Biochemist: The target is a nucleotidyltransferase domain-containing protein: MDTQLQQISQWLATQPDIRLAVGFGSVAEGTAKPDSDIDIAVRAEQPLDAERKMALIEGIASLAGRTVDLVDLARIGEPLRGEVLRGQRLFGSDEDWAEQMLRHIYDNEDFVPYVRRLLAERRERWLR

The starting antibody Fv is: VH: QITLKESGPTLVKPTQTLTLTCTVSGFSVADRGIHWIRQPPGKALEWLGVIRTNGDKKYNAAFMSRLTITKDNSKNQVVLTMNNMDPVDTATYYCARGTYASSVFHYWGQGTLVTVSS VL: DIQMTQSPSSLSASVGDRVTITCKASQDIGFFVAWYQQKPGKAPKLLIYDASKRATGVPDRFSGSGYGTDFTFTISSLQPEDIATYFCQQTLQFPLTFGQGTKLEIK

A model of the two together, with the target as the first chain:
Amino acid sequence: MDTQLQQISQWLATQPDIRLAVGFGSVAEGTAKPDSDIDIAVRAEQPLDAERKMALIEGIASLAGRTVDLVDLARIGEPLRGEVLRGQRLFGSDEDWAEQMLRHIYDNEDFVPYVRRLLAERRERWLR
Amino acid sequence: QITLKESGPTLVKPTQTLTLTCTVSGFSVADRGIHWIRQPPGKALEWLGVIRTNGDKKYNAAFMSRLTITKDNSKNQVVLTMNNMDPVDTATYYCARGTYASSVFHYWGQGTLVTVSS
Amino acid sequence: DIQMTQSPSSLSASVGDRVTITCKASQDIGFFVAWYQQKPGKAPKLLIYDASKRATGVPDRFSGSGYGTDFTFTISSLQPEDIATYFCQQTLQFPLTFGQGTKLEIK
């Protein structure tokens, strides 16, 4: 585990409004170079306003020593959501992760029966 | 105006269970995490735990086996329960919250003295 | 857990003096430090957060600096009303932890 990413995860976990955090891009894949950005996506209780987003960027930057790319999962679409979901979930419930997966599938495939089937399958796994 | 207020003061006997209620106004406990922090007489502050906006809890491992934090959004209250009290648990207990969404405590209750003695 | 070691444990200074208090973190915590003032019988009052930012309404004589493991809190010109105990706190990770405090007295 990247030490910077672990500290960022620990800090974001102290933020009471952050429900889900994801590391993506080269740092999360273990292919980062010294000049690579650190790419973090979050899902907060509400979409991030500019002040909240800037505060999160500042905090992450202080831990990473790198340029920060912070993504608000409430405000993005495809293909960026798909890129984020190939990353590493730092924390967050299975329900919050599944919400993002369902949005990804829905935005790429506009078929209600397919979405219903996926919801039913995941509900059954969660109810075990 | 943002306020937090702890119930009490409280006298409990060793082995008994402490229950403290933090009542807040000027904001909703659904929108901000609430922390419990205590201060034994003449000693450093000790963080006990937090209940987050979504109801998730984090406890200091030193107290985790006997500590429960719950909340009631409709009453705007957060409740601390601590089992098996001991004289070393004598302290002033505070509820507190951060500004915006941080774990830096801008707002504190006045504190409530909990005395544990026979 | 991150230990915050604060020094000195007490100090005495005159009105107008520059006062410096330090905290050392047991690991790199970036700028995630806060400083509090606590008067007898009162809850702590936040003075400094993120190592160097003053909370709203805090006078300019209070300042902080540092990054990594070594942090400094300064009162540039001590006033009579500054008699209190001062604490640092790390805000990086749970459990949140505090320094032991520095009791400040005026000569």

Structural biologist: All structures and effects here come from computational prediction, with no experimental measurement behind them.

Biochemist: With each chain numbered sequentially, H: and L: marking the antibody chains and target residues unprefixed, what does L: phenylalanine 94 to tyrosine do?

Structural biologist: The predicted effect is negative. L:Phe94, in CDR-L3, rests against Thr14 on a target helix. Tyrosine adds only a hydroxyl, which may be hard to accommodate, but the variant has no reliable modelled arrangement to confirm that.

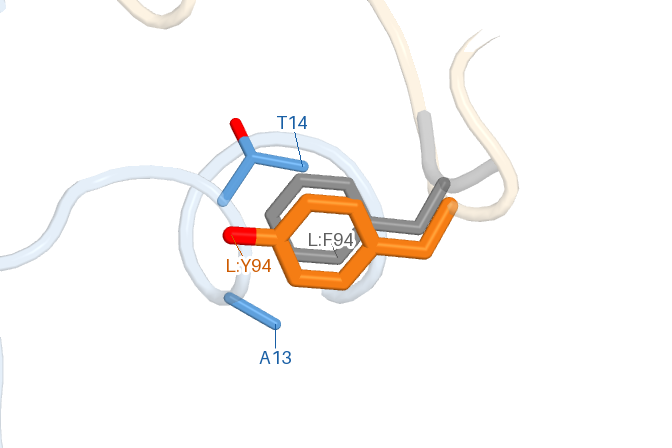
L: phenylalanine 94 to tyrosine near Ala13 and Thr14, with the old side chain gray, the new one orange and target residues blue. Only one of the repeated predictions is pictured each time, with dashes for its possible hydrogen bonds; the text follows the consensus of the predictions, so the two can differ.

Biochemist: And L: phenylalanine 94 to leucine?

Structural biologist: That is predicted to be strongly deleterious. Again the complex cannot be placed with confidence. Leucine is hydrophobic too, so I infer that the contact with Thr14 depends on the ring's size and shape.

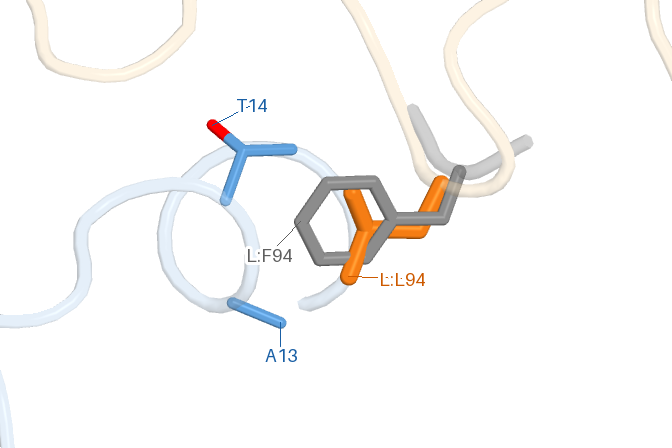
L: phenylalanine 94 to leucine, beside target Ala13 and Thr14.

Biochemist: What about H: arginine 52 to tyrosine, in CDR-H2?

Structural biologist: The predicted effect is strongly negative. H:Arg52 hydrogen-bonds to the backbone of Ala13, Gln15 and Ile18 and lies against Pro16. Tyrosine probably cannot reproduce that spread of donors, though its own placement is uncertain.

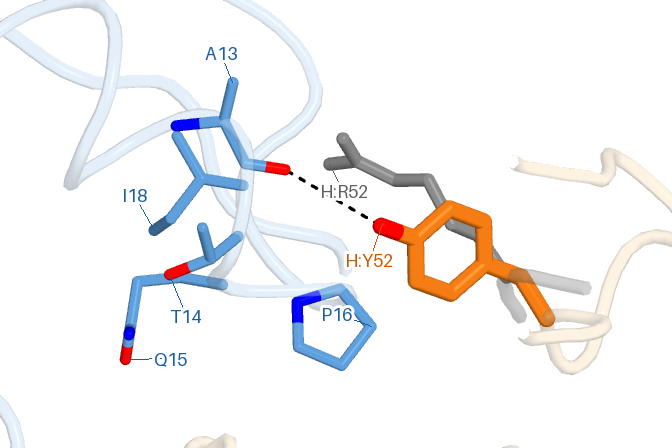
H: arginine 52 to tyrosine, with target Ala13 through Pro16 and Ile18.

Biochemist: How does H: alanine 101 to threonine fare?

Structural biologist: It is predicted to be strongly beneficial, and this variant becomes the parent sequence. In CDR-H3, alanine only grazes the Gln15 to Asp17 loop and the target's Arg52, whereas threonine settles against Asp17 and that arginine. H:Tyr100 shifts its packing from the target's Arg52 to Asp17 and hydrogen-bonds to Glu45, while H:Arg52 loses its bonds to Gln15 and Ile18. Filling the gap with a small polar side chain apparently outweighs those losses.

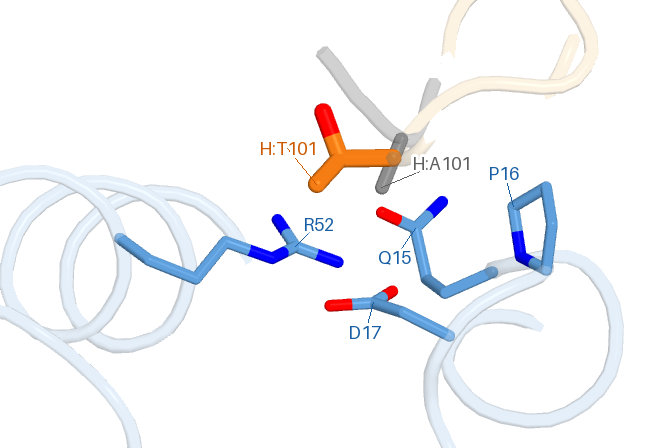
H: alanine 101 to threonine, among target Gln15, Pro16, Asp17 and Arg52.

Biochemist: What follows from L: leucine 96 to phenylalanine?

Structural biologist: A large positive effect is predicted, so the mutation joins the parent sequence. This CDR-L3 leucine has no consistent target contact, but the larger ring reaches Thr14, plausibly completing the packing around it. The H:Thr101 backbone also gains a hydrogen bond to the target's Arg52, and L:Phe31 meets Gly59, although H:Tyr100 lets go of Glu45.

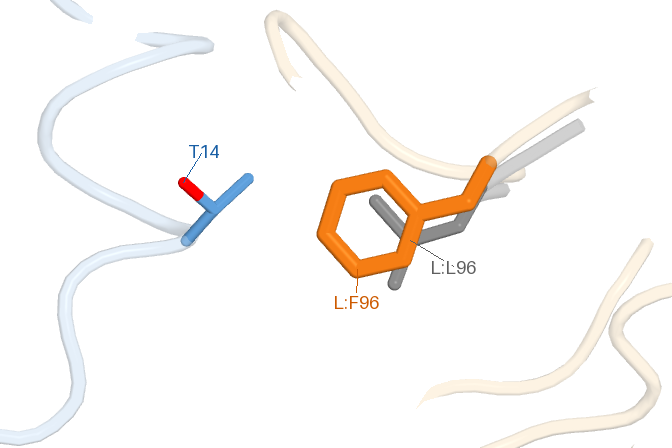
L: leucine 96 to phenylalanine, beside target Thr14.

Biochemist: On that parent sequence, what about L: phenylalanine 94 to glutamine?

Structural biologist: It is predicted to be strongly deleterious. Glutamine still contacts Thr14, but a flexible amide is probably a poor substitute for a flat, nonpolar face. H:Thr101 also loses its contact with Asp17, while H:Arg52 regains its bond to Gln15.

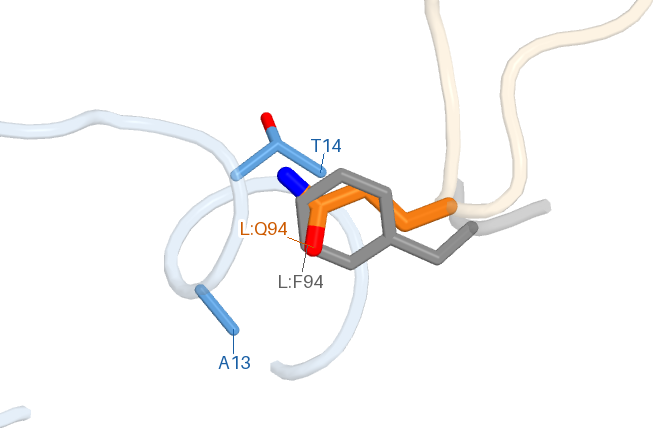
L: phenylalanine 94 to glutamine, near target Ala13 and Thr14.

Biochemist: And L: leucine 92 to tryptophan, in the same loop?

Structural biologist: The predicted effect is strongly negative. Leucine sits against Trp11 and Leu63. Tryptophan keeps both and adds Gln7, and H:Thr53 gains a bond to Glu45. However, the backbone hydrogen bonds from L:Asp28 to Gln7 and from H:Thr101 to the target's Arg52 disappear, as does the contact of L:Phe31 with Glu58. The extra bulk seems to disturb the wider fit.

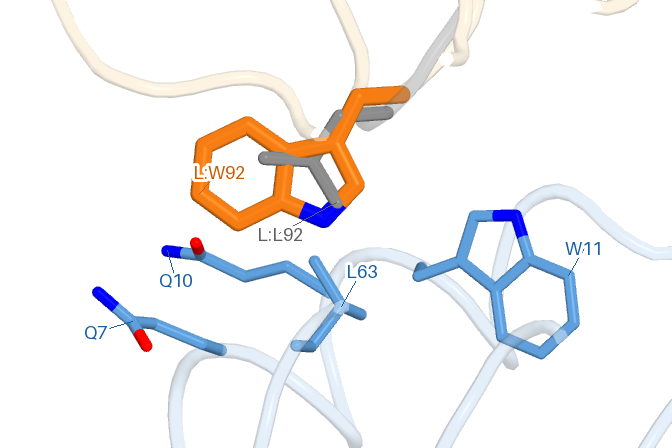
L: leucine 92 to tryptophan, with target Gln7, Gln10, Trp11 and Leu63.

Biochemist: What does H: tyrosine 100 to phenylalanine do?

Structural biologist: It is predicted to be neutral, and the parent sequence stays. Either ring lies against Asp17. The bond to Glu45 is already absent, so the hydroxyl appears dispensable.

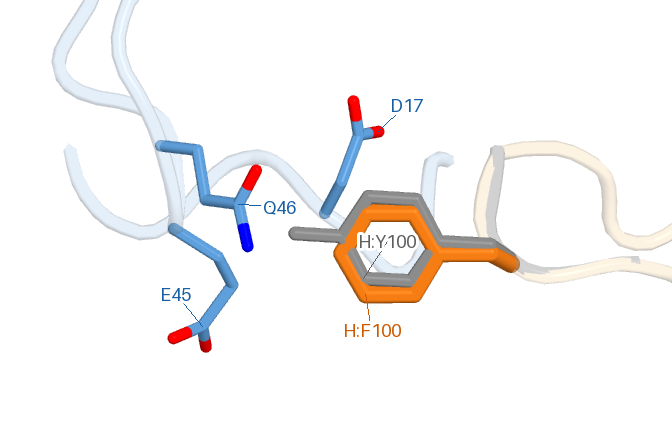
H: tyrosine 100 to phenylalanine, near target Asp17, Glu45 and Gln46.

Biochemist: And H: tyrosine 100 to glutamine?

Structural biologist: The prediction is again neutral. Glutamine only brushes Pro16 and Asp17, which suggests that the ring's packing on this target loop contributes little.

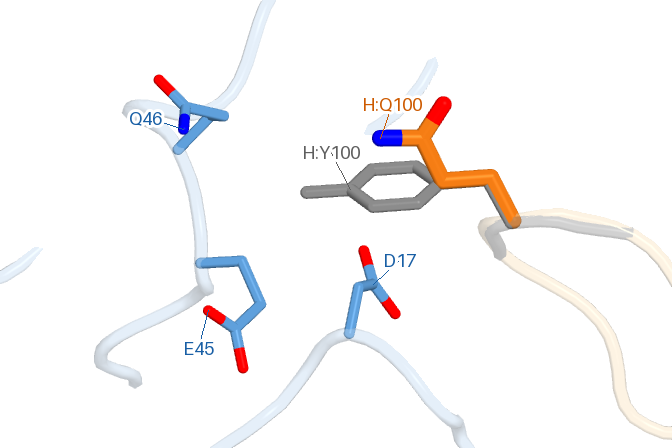
H: tyrosine 100 to glutamine, near target Asp17, Glu45 and Gln46.

Biochemist: In CDR-L1, what about L: glutamine 27 to isoleucine?

Structural biologist: The predicted effect is negligible. Both side chains merely skim Gln7, so a hydrophobic residue probably finds little surface to bury.

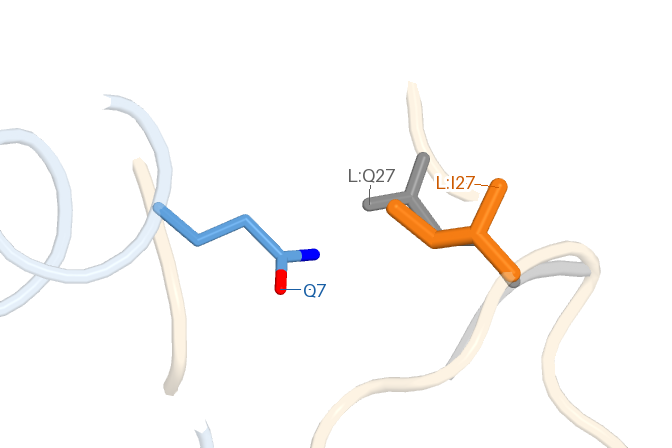
L: glutamine 27 to isoleucine, beside target Gln7.

Biochemist: How about L: glutamine 27 to tyrosine?

Structural biologist: That too is predicted to be neutral, and glutamine stays. Tyrosine approaches Gln10 as well as Gln7, but both contacts are marginal, as expected at the rim of an interface.

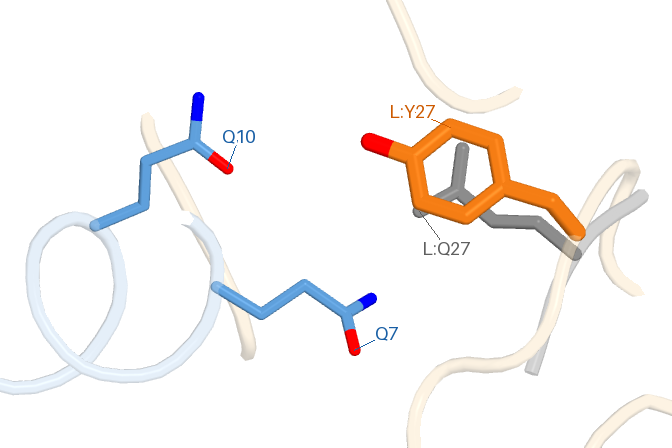
L: glutamine 27 to tyrosine, beside target Gln7 and Gln10.

Biochemist: What happens with H: arginine 52 to leucine?

Structural biologist: The predicted effect is negative. In this parent sequence, arginine still hydrogen-bonds to the Ala13 backbone. Leucine is shorter, has no side-chain donor and makes no lasting contact, so it seems to remove an interaction without replacing it.

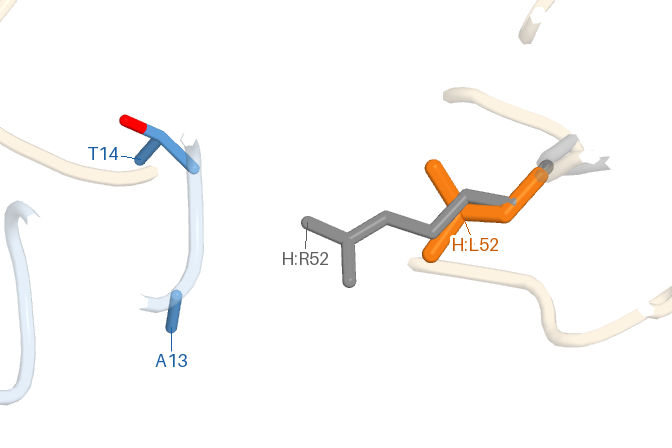
H: arginine 52 to leucine, near target Ala13 and Thr14.

Biochemist: And L: phenylalanine 32 to histidine?

Structural biologist: It is predicted to be neutral and is not carried forward. Histidine preserves this CDR-L1 position's packing against Trp11, Gly59 and Leu63, and adds hydrogen bonds to Trp11, Ser62 and the Gly59 backbone. Those bonds may only repay the cost of taking a polar ring out of water.

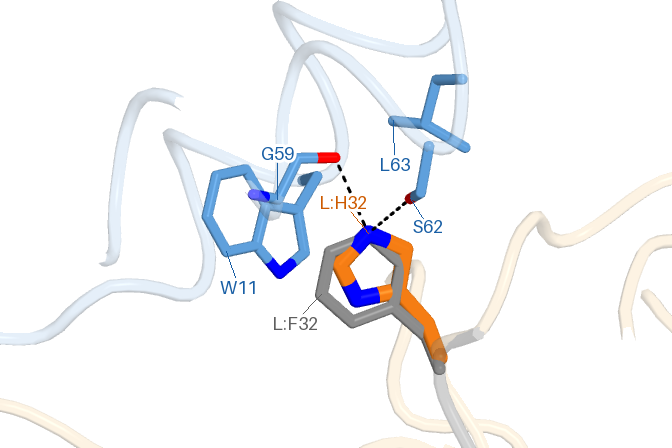
L: phenylalanine 32 to histidine, among target Trp11, Gly59, Ser62 and Leu63.

Biochemist: Back in CDR-H3, what does H: serine 102 to isoleucine do?

Structural biologist: This mutation is predicted to be deleterious. Both residues make only glancing contact with Pro16, so the contacts do not explain the difference.

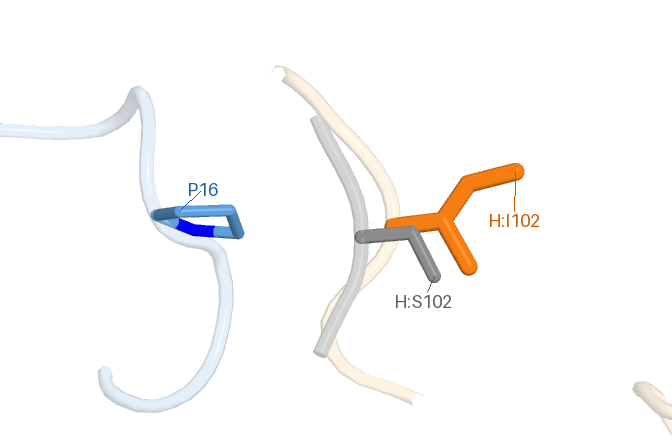
H: serine 102 to isoleucine, beside target Pro16.

Biochemist: What about H: glycine 33 to tryptophan?

Structural biologist: The predicted effect is positive, and the variant becomes the parent sequence. Glycine, in CDR-H1, has no stable contact, whereas the indole spreads across Thr14, Gln15 and Pro16. H:Arg52 loses its bond to Ala13, but broad packing where the target helix turns into a loop presumably more than compensates.

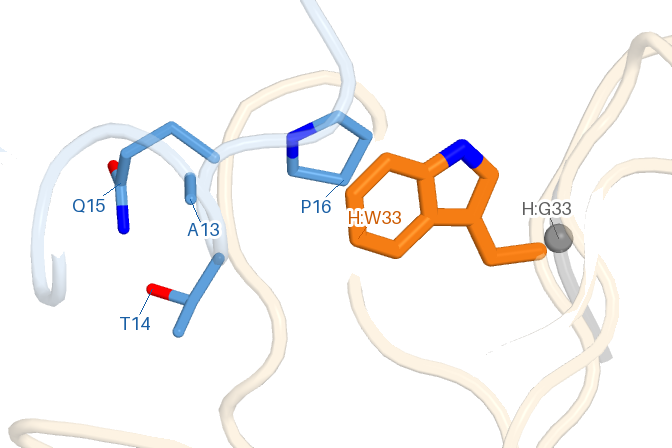
H: glycine 33 to tryptophan, with target Ala13, Thr14, Gln15 and Pro16.

Biochemist: How does H: serine 102 to glutamine compare with that parent sequence?

Structural biologist: Essentially no change is predicted. Despite its length, glutamine only grazes Pro16, just as serine does.

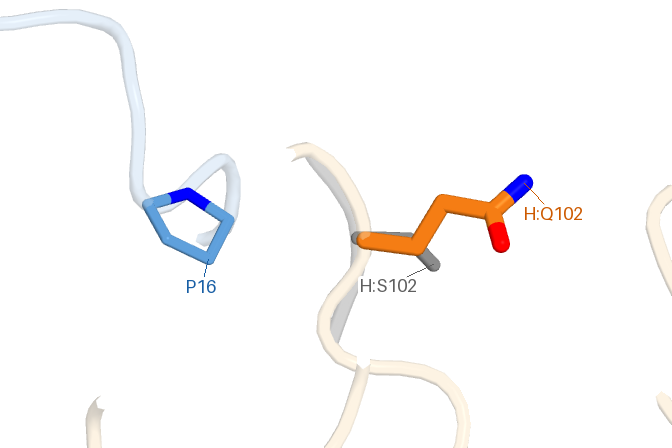
H: serine 102 to glutamine, beside target Pro16.

Biochemist: And H: serine 102 to threonine?

Structural biologist: It is predicted to be neutral, so serine remains. Threonine lightly brushes Gln15 as well as Pro16. Because it is branched like isoleucine, polarity may matter more than branching here, although the isoleucine variant has a different parent sequence.

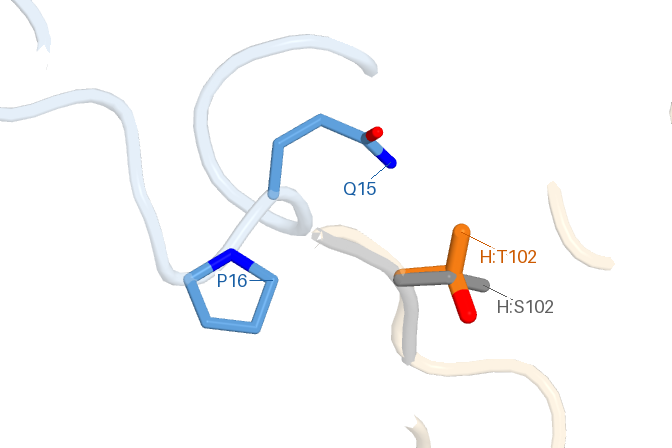
H: serine 102 to threonine, near target Gln15 and Pro16.

Biochemist: Which variant ranks highest overall?

Structural biologist: The one combining H: alanine 101 to threonine, L: leucine 96 to phenylalanine and H: glycine 33 to tryptophan. Its interface is modelled with confidence, and the predicted effect relative to the start is strongly positive. Its sequence is: VH: QITLKESGPTLVKPTQTLTLTCTVSGFSVADRWIHWIRQPPGKALEWLGVIRTNGDKKYNAAFMSRLTITKDNSKNQVVLTMNNMDPVDTATYYCARGTYTSSVFHYWGQGTLVTVSS VL: DIQMTQSPSSLSASVGDRVTITCKASQDIGFFVAWYQQKPGKAPKLLIYDASKRATGVPDRFSGSGYGTDFTFTISSLQPEDIATYFCQQTLQFPFTFGQGTKLEIK

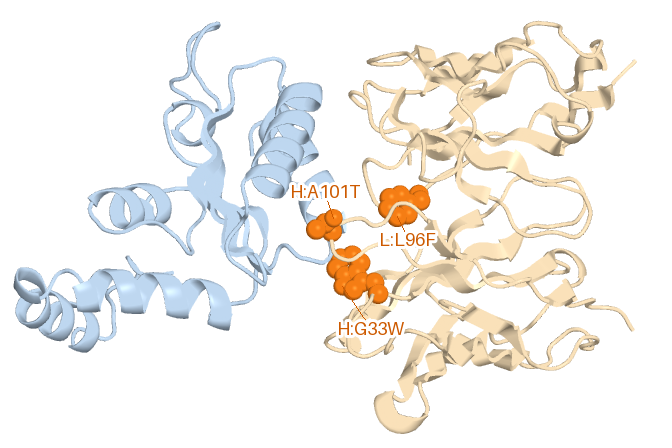
The whole final complex, with the target pale blue, the binder pale orange and side chains that differ from the start as orange spheres.

Biochemist: So what does this target want from a binder?

Structural biologist: The predictions favor aromatic packing around Thr14, from L:Phe94, L:Phe96 and H:Trp33, with the tryptophan extending to Pro16. They also favor a small polar residue, H:Thr101, against Asp17 and the target's Arg52. The Trp11 and Leu63 patch suits a moderately sized hydrophobe at L:92 and a ring at L:32, either phenylalanine or histidine.

Other modelled contacts are never varied, so their weight is uncertain. They include the L:Lys53 salt bridge to Glu58, packing by L:Phe31 and L:Gln93, and hydrogen bonds from H:Ser103, L:Asp28 and the framework residue L:Tyr67.

H:100 and L:27 tolerate the alternatives considered, and H:102 seems best kept polar. The predictions argue against replacing L:Phe94, even with tyrosine, against tryptophan at L:92, and against removing H:Arg52 while it bonds to the target backbone. They favor filling gaps without disturbing the surrounding fit, since added contacts alone do not ensure a benefit.